The target was the general stress protein FMN-binding split barrel domain-containing protein from Tersicoccus.

Target sequence (possibly a single domain): MSQASQSDDSAKIIELMRKDHTVMVSTVLESGSIQSRPMTVQKVEGDGTLWFFARDNGPFAEQLSAHPQVNVAFAGSGHWVSLAGSARLEHSRTRIDELWDSATDAFFPDGKQTPGLTLIAVSPDSAEYWDQPGGGAGALLNFVKAKVTGATYDGGNRGSTEL

Starting minibinder: MTERERLLEAAKEKYMLGKIILKQMAIFLAMHANPKSPKSVLADLPSPDRAEEAIAKGKRMMREGIEEMKALS

Here is the predicted structure of the unmutated complex.
Amino acid sequence: MSQASQSDDSAKIIELMRKDHTVMVSTVLESGSIQSRPMTVQKVEGDGTLWFFARDNGPFAEQLSAHPQVNVAFAGSGHWVSLAGSARLEHSRTRIDELWDSATDAFFPDGKQTPGLTLIAVSPDSAEYWDQPGGGAGALLNFVKAKVTGATYDGGNRGSTEL
Amino acid sequence: MTERERLLEAAKEKYMLGKIILKQMAIFLAMHANPKSPKSVLADLPSPDRAEEAIAKGKRMMREGIEEMKALS
Repeated sequence: MSQASQSDDSAKIIELMRKDHTVMVSTVLESGSIQSRPMTVQKVEGDGTLWFFARDNGPFAEQLSAHPQVNVAFAGSGHWVSLAGSARLEHSRTRIDELWDSATDAFFPDGKQTPGLTLIAVSPDSAEYWDQPGGGAGALLNFVKAKVTGATYDGGNRGSTEL
Repeated sequence: MTERERLLEAAKEKYMLGKIILKQMAIFLAMHANPKSPKSVLADLPSPDRAEEAIAKGKRMMREGIEEMKALS
């Protein structure tokens, strides 16, 4: 399988993910059970990174801090995406300002200074999609699994062994 | 891009954002109304009162967007 074929699959997955605004995010509880909730995707980056607004002081943030592996499920009209990745809290005021819009105002009526306001960044590891581009009776269901390598944080803790 | 085109795109965006707000807040209200919803999931949601306020804002955004598009046509 060529490198160009993998890039086309990743681009297709990102295209599909941008069609849906409400998604199911699944987290792992301390019990080992899976819990899911609908969430609004604030942005899908070109590298597959997903952004969500959230608060850093509730059960969702606690779950992510304990178990950062998540699944994000997109179910649209005639397409489905299952993205596996890892979540982190991102408190950057610059990123919050960049991503803030009128819909976010409705979710957070106290504004950008809402106590505990944060972003959740999901770095993708892999994704699978199904779609039915034909739509009619007997339409084929395409299935693809691709490694979607988003902006991976790979070693911000390299020691200062060099000097 | 002309000023008219910029204003038209802004009006369309306002309308679409209002629709997104309505959809998401209606989901949250339904989750609050279901007695089987997990309490830990509900704890991360806006309260029902906040969701109703957001719905009112979303409806206003949709109405303003439609009226602004109409005024520019």

Every structure and binding outcome here was a prediction drawn from modelling the interface, not a measurement.

The first variant, p.Ile20Ala, was predicted to diminish binding relative to the starting design, which remained the template for further mutations. Alanine removed most of a branched hydrophobic side chain from helix 1 of the binder. The model could not place either design reliably on the target, so no particular lost contact could be blamed.

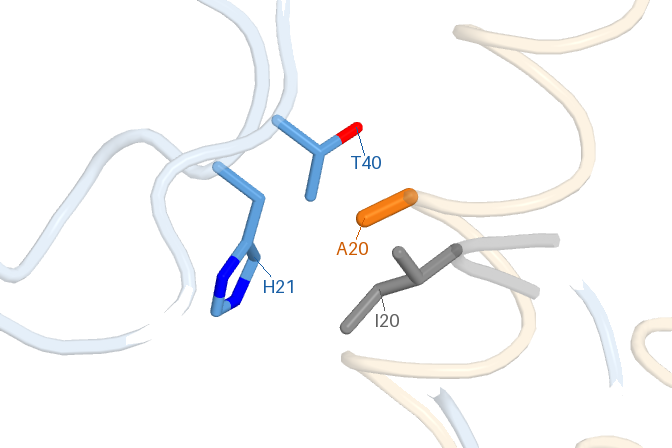
The p.Ile20Ala site, with the old side chain in gray, the new one in orange, and target His21 and Thr40 in blue. Dashes in these pictures mark polar contacts in a single prediction; the text counts only contacts that most of the models share.

With p.Phe28Val, predicted binding stayed about the same, and the template was kept. An aromatic ring on helix 1 gave way to a smaller side chain that was still nonpolar. The binder's position was uncertain before and after, so this said little about the ring's role.

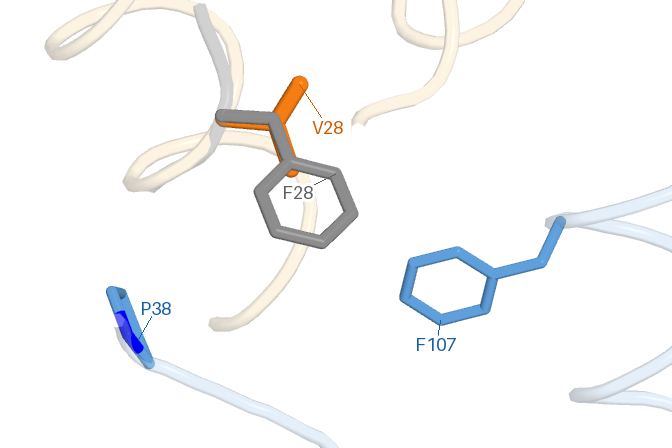
The p.Phe28Val site with target Pro38 and Phe107.

The double mutant p.Ile21Asp/p.Val41Leu was less likely to bind, by the model, and was set aside. It put a negative charge at a hydrophobic position in helix 1 and enlarged a nonpolar side chain in helix 2. Aspartate is costly to bury and forms helices poorly, but neither mutation was tested alone, and there were no dependable contacts to interpret.

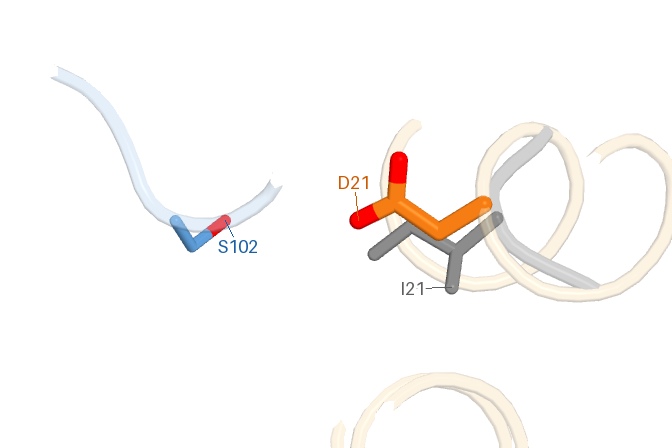
The p.Ile21Asp site with target Ser102, the old binder laid onto the new pose.

Next, p.Ile20Tyr had an essentially neutral predicted effect and was not adopted. Tyrosine kept bulk at the helix 1 position where alanine had done worse, which might mean that size mattered there. Without a well-defined complex, that remained a guess.

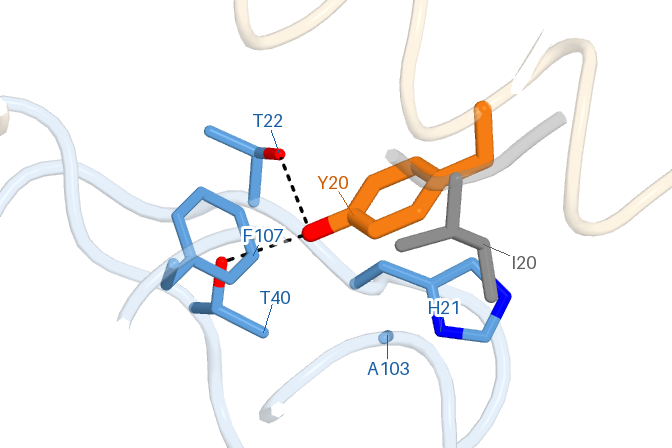
The p.Ile20Tyr site with target His21, Thr22, Thr40, Ala103 and Phe107.

The variant p.Leu17Glu was about as likely to bind as the template, by the model. Exchanging a hydrophobic side chain for an acidic one on helix 1 left the binding mode unresolved, and leucine was retained.

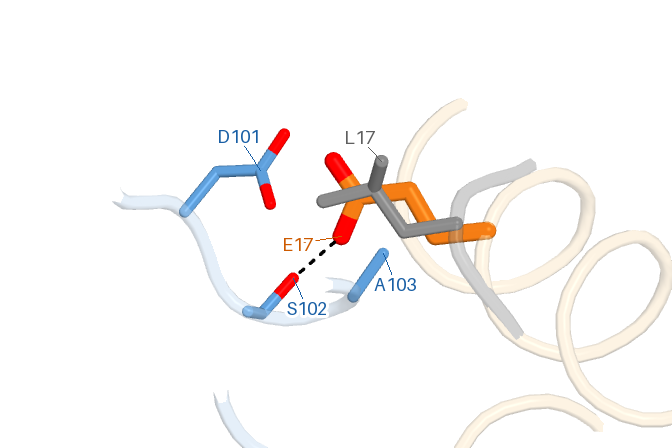
The p.Leu17Glu site with target Asp101, Ser102 and Ala103.

For p.Ala54Asp the predicted effect was negative, and the mutation was dropped. No trustworthy contacts were available to explain it. Alanine favors helices far more than aspartate does, so one possibility was that the change unsettled the binder's own helix 3.

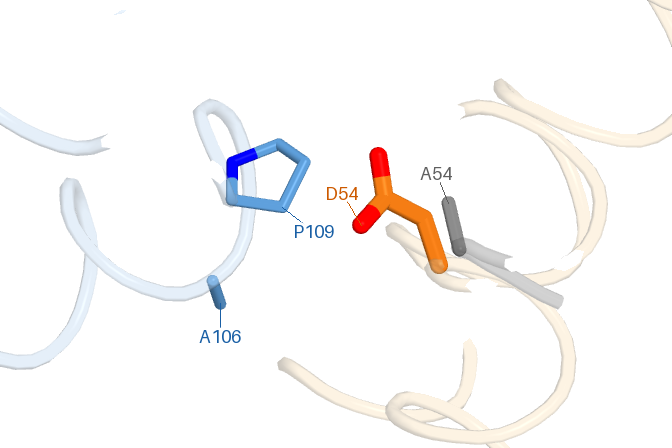
The p.Ala54Asp site with target Ala106 and Pro109.

The pair p.Ile27Glu/p.Arg50Pro was predicted to destabilize the complex and was discarded. Helix 1 traded a hydrophobic side chain for a negative charge, while a loop lost a positive charge and gained a rigid backbone. Either change could have been responsible, since neither this variant nor the template docked convincingly.

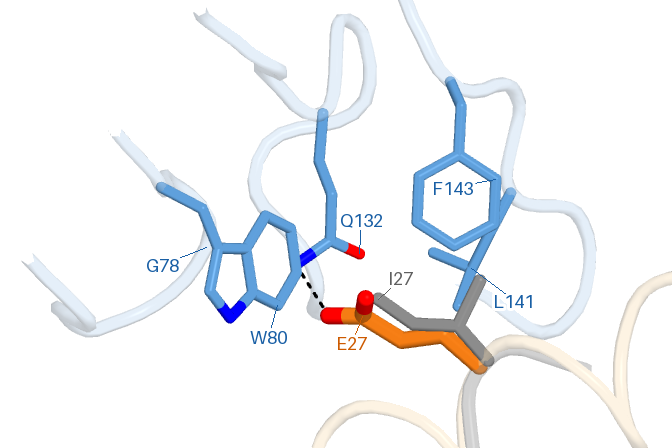
The p.Ile27Glu site with target Gly78, Trp80, Gln132, Leu141 and Phe143, the old binder laid onto the new pose.

The mutation p.Leu17Met made no appreciable difference to predicted binding, and the template stood. Methionine preserved the nonpolar character of this helix 1 position with a more flexible chain, but the model still found no reliable placement for the binder.

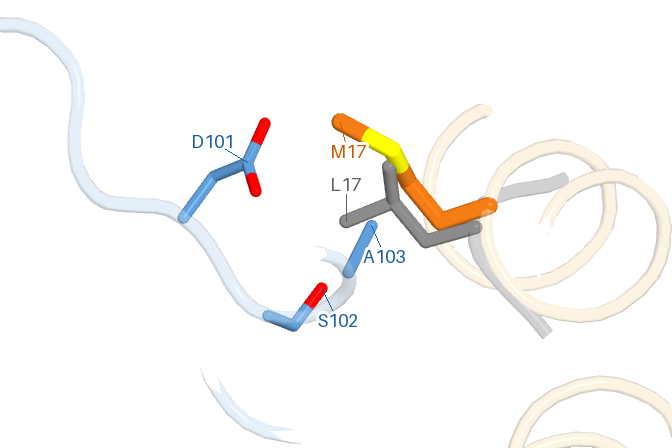
The p.Leu17Met site with target Asp101, Ser102 and Ala103.

With p.Leu17Arg, the prediction was again about level, so leucine stayed. Acidic, nonpolar and basic replacements had now all behaved alike. This suggested that side-chain chemistry at position 17 was not what limited the starting design.

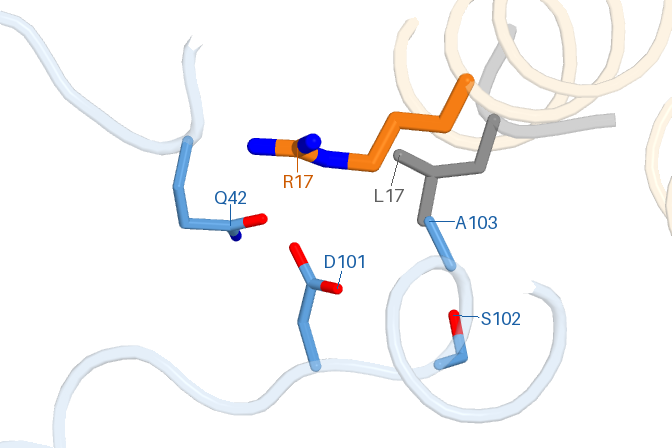
The p.Leu17Arg site with target Gln42, Asp101, Ser102 and Ala103.

The variant p.Gln24Met was predicted to boost binding greatly, and it became the template. With glutamine at this helix 1 position, the binder had no settled place on the target. With methionine it had one, and the new side chain lay against target Thr22, Pro38, Met39 and Phe107. These residues formed a largely nonpolar patch where strands met a helix. Glutamine and methionine have similar reach, but an amide needs hydrogen-bond partners when buried, whereas a thioether fits readily among rings and methyl groups. That better chemical match probably gave the binder an anchor.

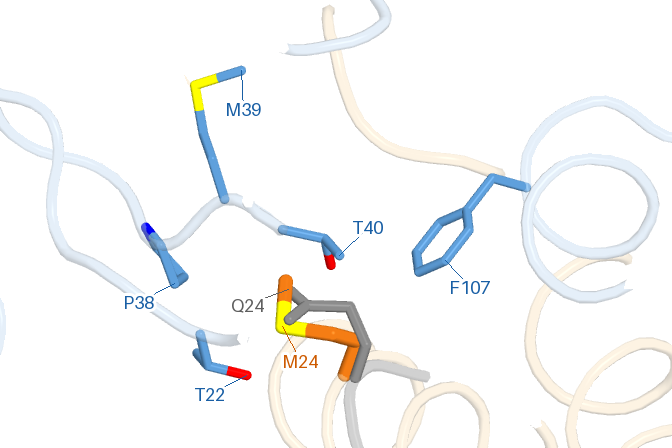
The p.Gln24Met site with target Thr22, Pro38, Met39, Thr40 and Phe107.

On the Met24 template, p.Asp44Glu was predicted to diminish binding and was not kept. Binder Asp44, in helix 2, had rested against target Phe60 and formed a hydrogen bond to its backbone. Glutamate preserved both interactions and also reached target Gly58 and Pro59. However, binder Ala43 lost its contact with target Pro59, and binder Ala54 parted from target Ala106. The extra methylene may have held the hydrogen bond only by nudging the binder out of position, so that more local contact came with a poorer overall fit.

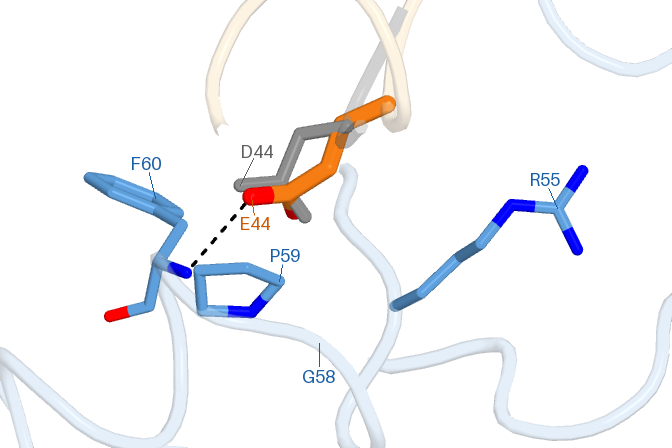
The p.Asp44Glu site with target Arg55, Gly58, Pro59 and Phe60.

The predicted effect of p.Ala43Thr/p.Leu45Glu was strongly negative, and the template was unchanged. Binder Ala43 in helix 2 had touched target Pro59, while Leu45 in the following loop had made no consistent contact with the target. After the mutations, the model could no longer place the binder with confidence. Branched threonine might have crowded the proline, or glutamate might have disrupted hydrophobic packing around the loop, but the two effects could not be separated.

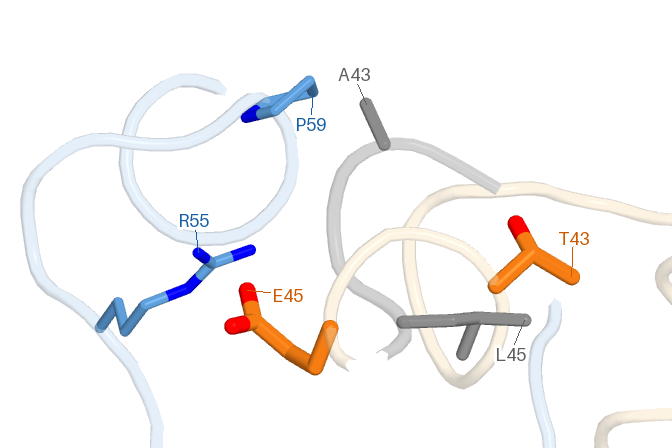
The p.Ala43Thr/p.Leu45Glu sites with target Arg55 and Pro59, the variant laid onto the earlier design's pose.

The mutation p.Ile21Pro was predicted to destabilize the complex and was rejected. Binder Ile21 had covered target Ala103 and Ala106, small nonpolar residues on a helix. Proline touched target Ala106 and Phe107 instead, and binder Lys57 lost its hydrogen bond to the backbone of target Ser102. Proline lacks the backbone amide hydrogen that a helix relies on, so it plausibly distorted helix 1 as well as offering less reach.

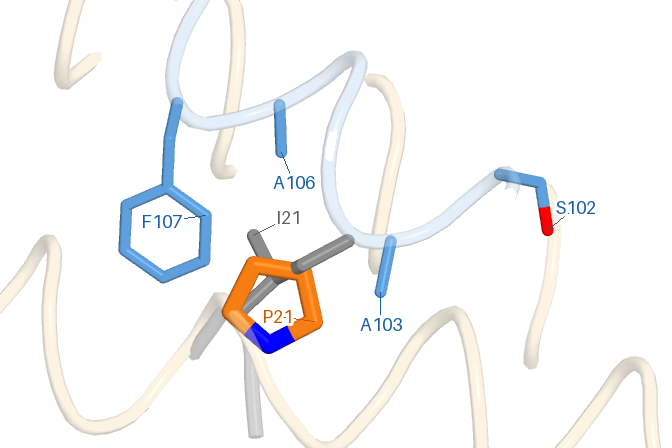
The p.Ile21Pro site with target Ser102, Ala103, Ala106 and Phe107.

Carrying p.Arg50Asn, the binder was more likely to bind, by the model, and Asn50 joined Met24 in the template. Both the old and the new loop residue lay against target Pro109, so the differences appeared elsewhere. Binder Ile20 and Pro46 each gained contact with target Phe107, while binder Ala54 lost contact with target Ala106. A shorter, neutral side chain may have let the loop and helix 1 close more snugly around the aromatic ring.

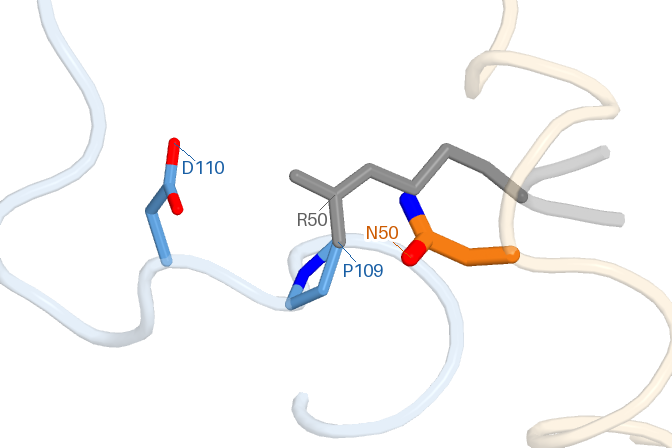
The p.Arg50Asn site with target Pro109 and Asp110.

Next, p.Met16Arg left predicted binding roughly unchanged and did not displace the template. Binder Met16 in helix 1 had leaned on target His21, whereas arginine found no lasting partner. Meanwhile binder Lys57, in helix 3, gained packing against target Ser102 and a salt bridge to target Asp105. The loss and the gains may have offset each other.

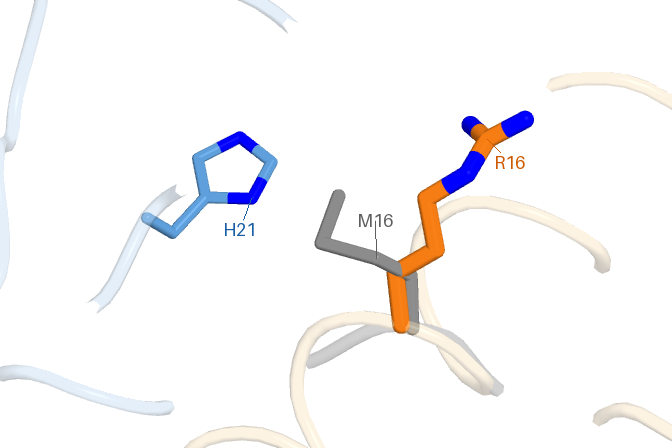
The p.Met16Arg site with target His21.

The combination p.Ser40Gly/p.Ala43Ser was predicted to diminish binding and was set aside. Binder Ser40 had formed a hydrogen bond to target Gln35, and both helix 2 residues had sat against target Pro59. The hydrogen bond disappeared and the replacements only grazed the proline, although binder Lys57 gained packing with target Ser102. Glycine has no side chain to offer, and serine is a more polar neighbor for a proline ring than alanine. Both substitutions also lower helix propensity, so either could have loosened this part of the interface.

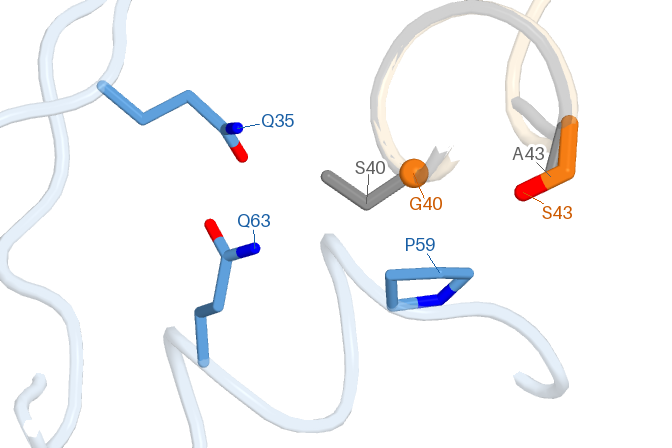
The p.Ser40Gly/p.Ala43Ser sites with target Gln35, Pro59 and Gln63.

Together, p.Met16Arg/p.Phe28Ala were predicted to stabilize the complex, and both helix 1 mutations entered the template. This time binder Arg16 kept the contact with target His21 that methionine had made. Binder Phe28 had touched target Phe107, but alanine had no persistent contact. Elsewhere, binder Lys57 gained packing against target Ser102, and binder Met24 lost touch with target Thr22. Since p.Met16Arg alone had been neutral on the same template, the gain seemed to require p.Phe28Ala, acting either by itself or with the arginine. The contacts did not clearly explain it, though removing a bulky ring may have eased crowding around target Phe107.

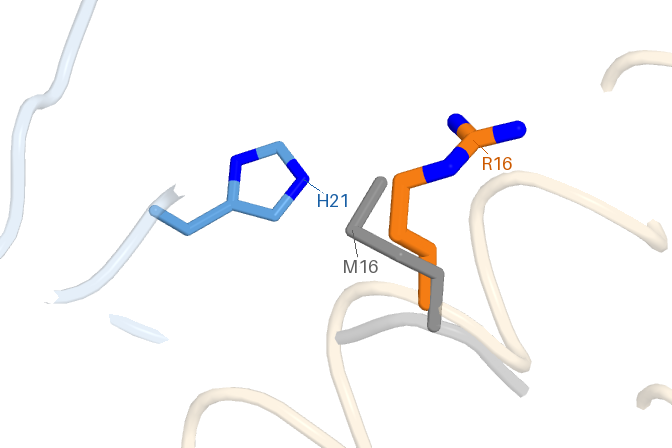
The p.Met16Arg site in the double mutant, with target His21.

For p.Leu17Pro the predicted effect was negative, and leucine was retained. Binder Leu17 had rested on target Asp101, while proline gave up that contact and only brushed target Ser102 and Ala103. Glutamate, methionine and arginine had been tolerated here, albeit before the binder had a defined position. The penalty therefore more plausibly came from proline straining helix 1 than from a strict need for leucine.

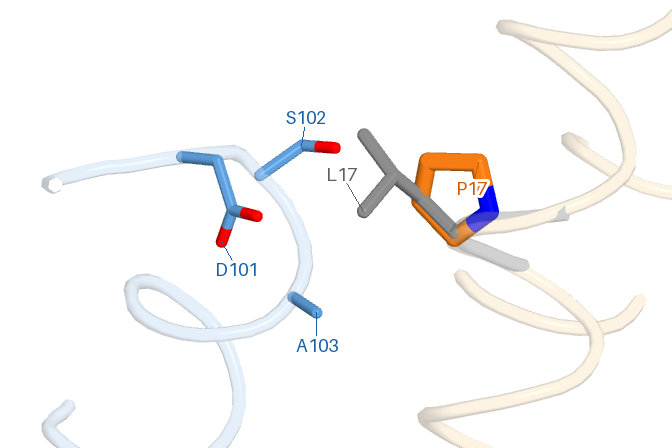
The p.Leu17Pro site with target Asp101, Ser102 and Ala103.

The best design overall was p.Met16Arg/p.Gln24Met/p.Phe28Ala/p.Arg50Asn. By the model it was far more likely to bind than the starting design, and its interface was predicted with confidence.

Final sequence: MTERERLLEAAKEKYRLGKIILKMMAIALAMHANPKSPKSVLADLPSPDNAEEAIAKGKRMMREGIEEMKALS

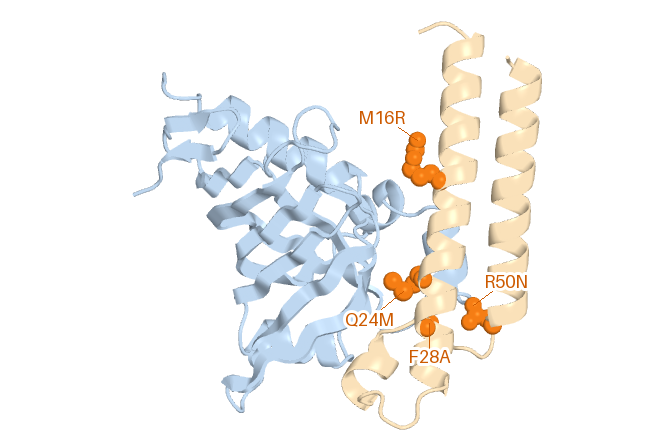
The whole final complex, with the target in pale blue, the binder in pale orange, and the side chains that differ from the start as orange spheres.

Above all, the predictions favored nonpolar coverage of target Pro38, Met39 and Phe107. Methionine at binder position 24 reached into this patch, and introducing it gave the only large predicted gain. Around it, binder Ile20, Met25 and Pro46 met target Phe107, while binder Ile27, Met31 and Leu45 met target Pro38. Binder Ile21 extended the hydrophobic surface over target Ala103 and Ala106. At the margins, binder Arg16, Leu17 and Lys23 lay against target His21, Asp101 and Thr22, respectively.

On helix 2, the model favored short side chains that fitted closely. Binder Ser40 formed a hydrogen bond to target Gln35, and binder Asp44 formed one to the backbone of target Phe60. Binder Ala43 sat against target Pro59, and binder Val41 against target Gln35 and Arg37. Further along, asparagine was preferred to arginine at binder position 50, beside target Pro109. From helix 3, binder Lys57 and Met61 contacted target Ser102, the lysine also bonding to its backbone. A small residue was favored at binder position 28, at least alongside Arg16.

The predictions argued against a polar amide at binder position 24, proline at 17 or 21, and a longer acid at 44. They also disfavored glycine at 40 paired with serine at 43 and, most strongly, threonine at 43 paired with glutamate at 45. Extra contacts alone did not ensure a better prediction: the model favored a well-fitted hydrophobic center, presented on unbroken helices and flanked by hydrogen bonds.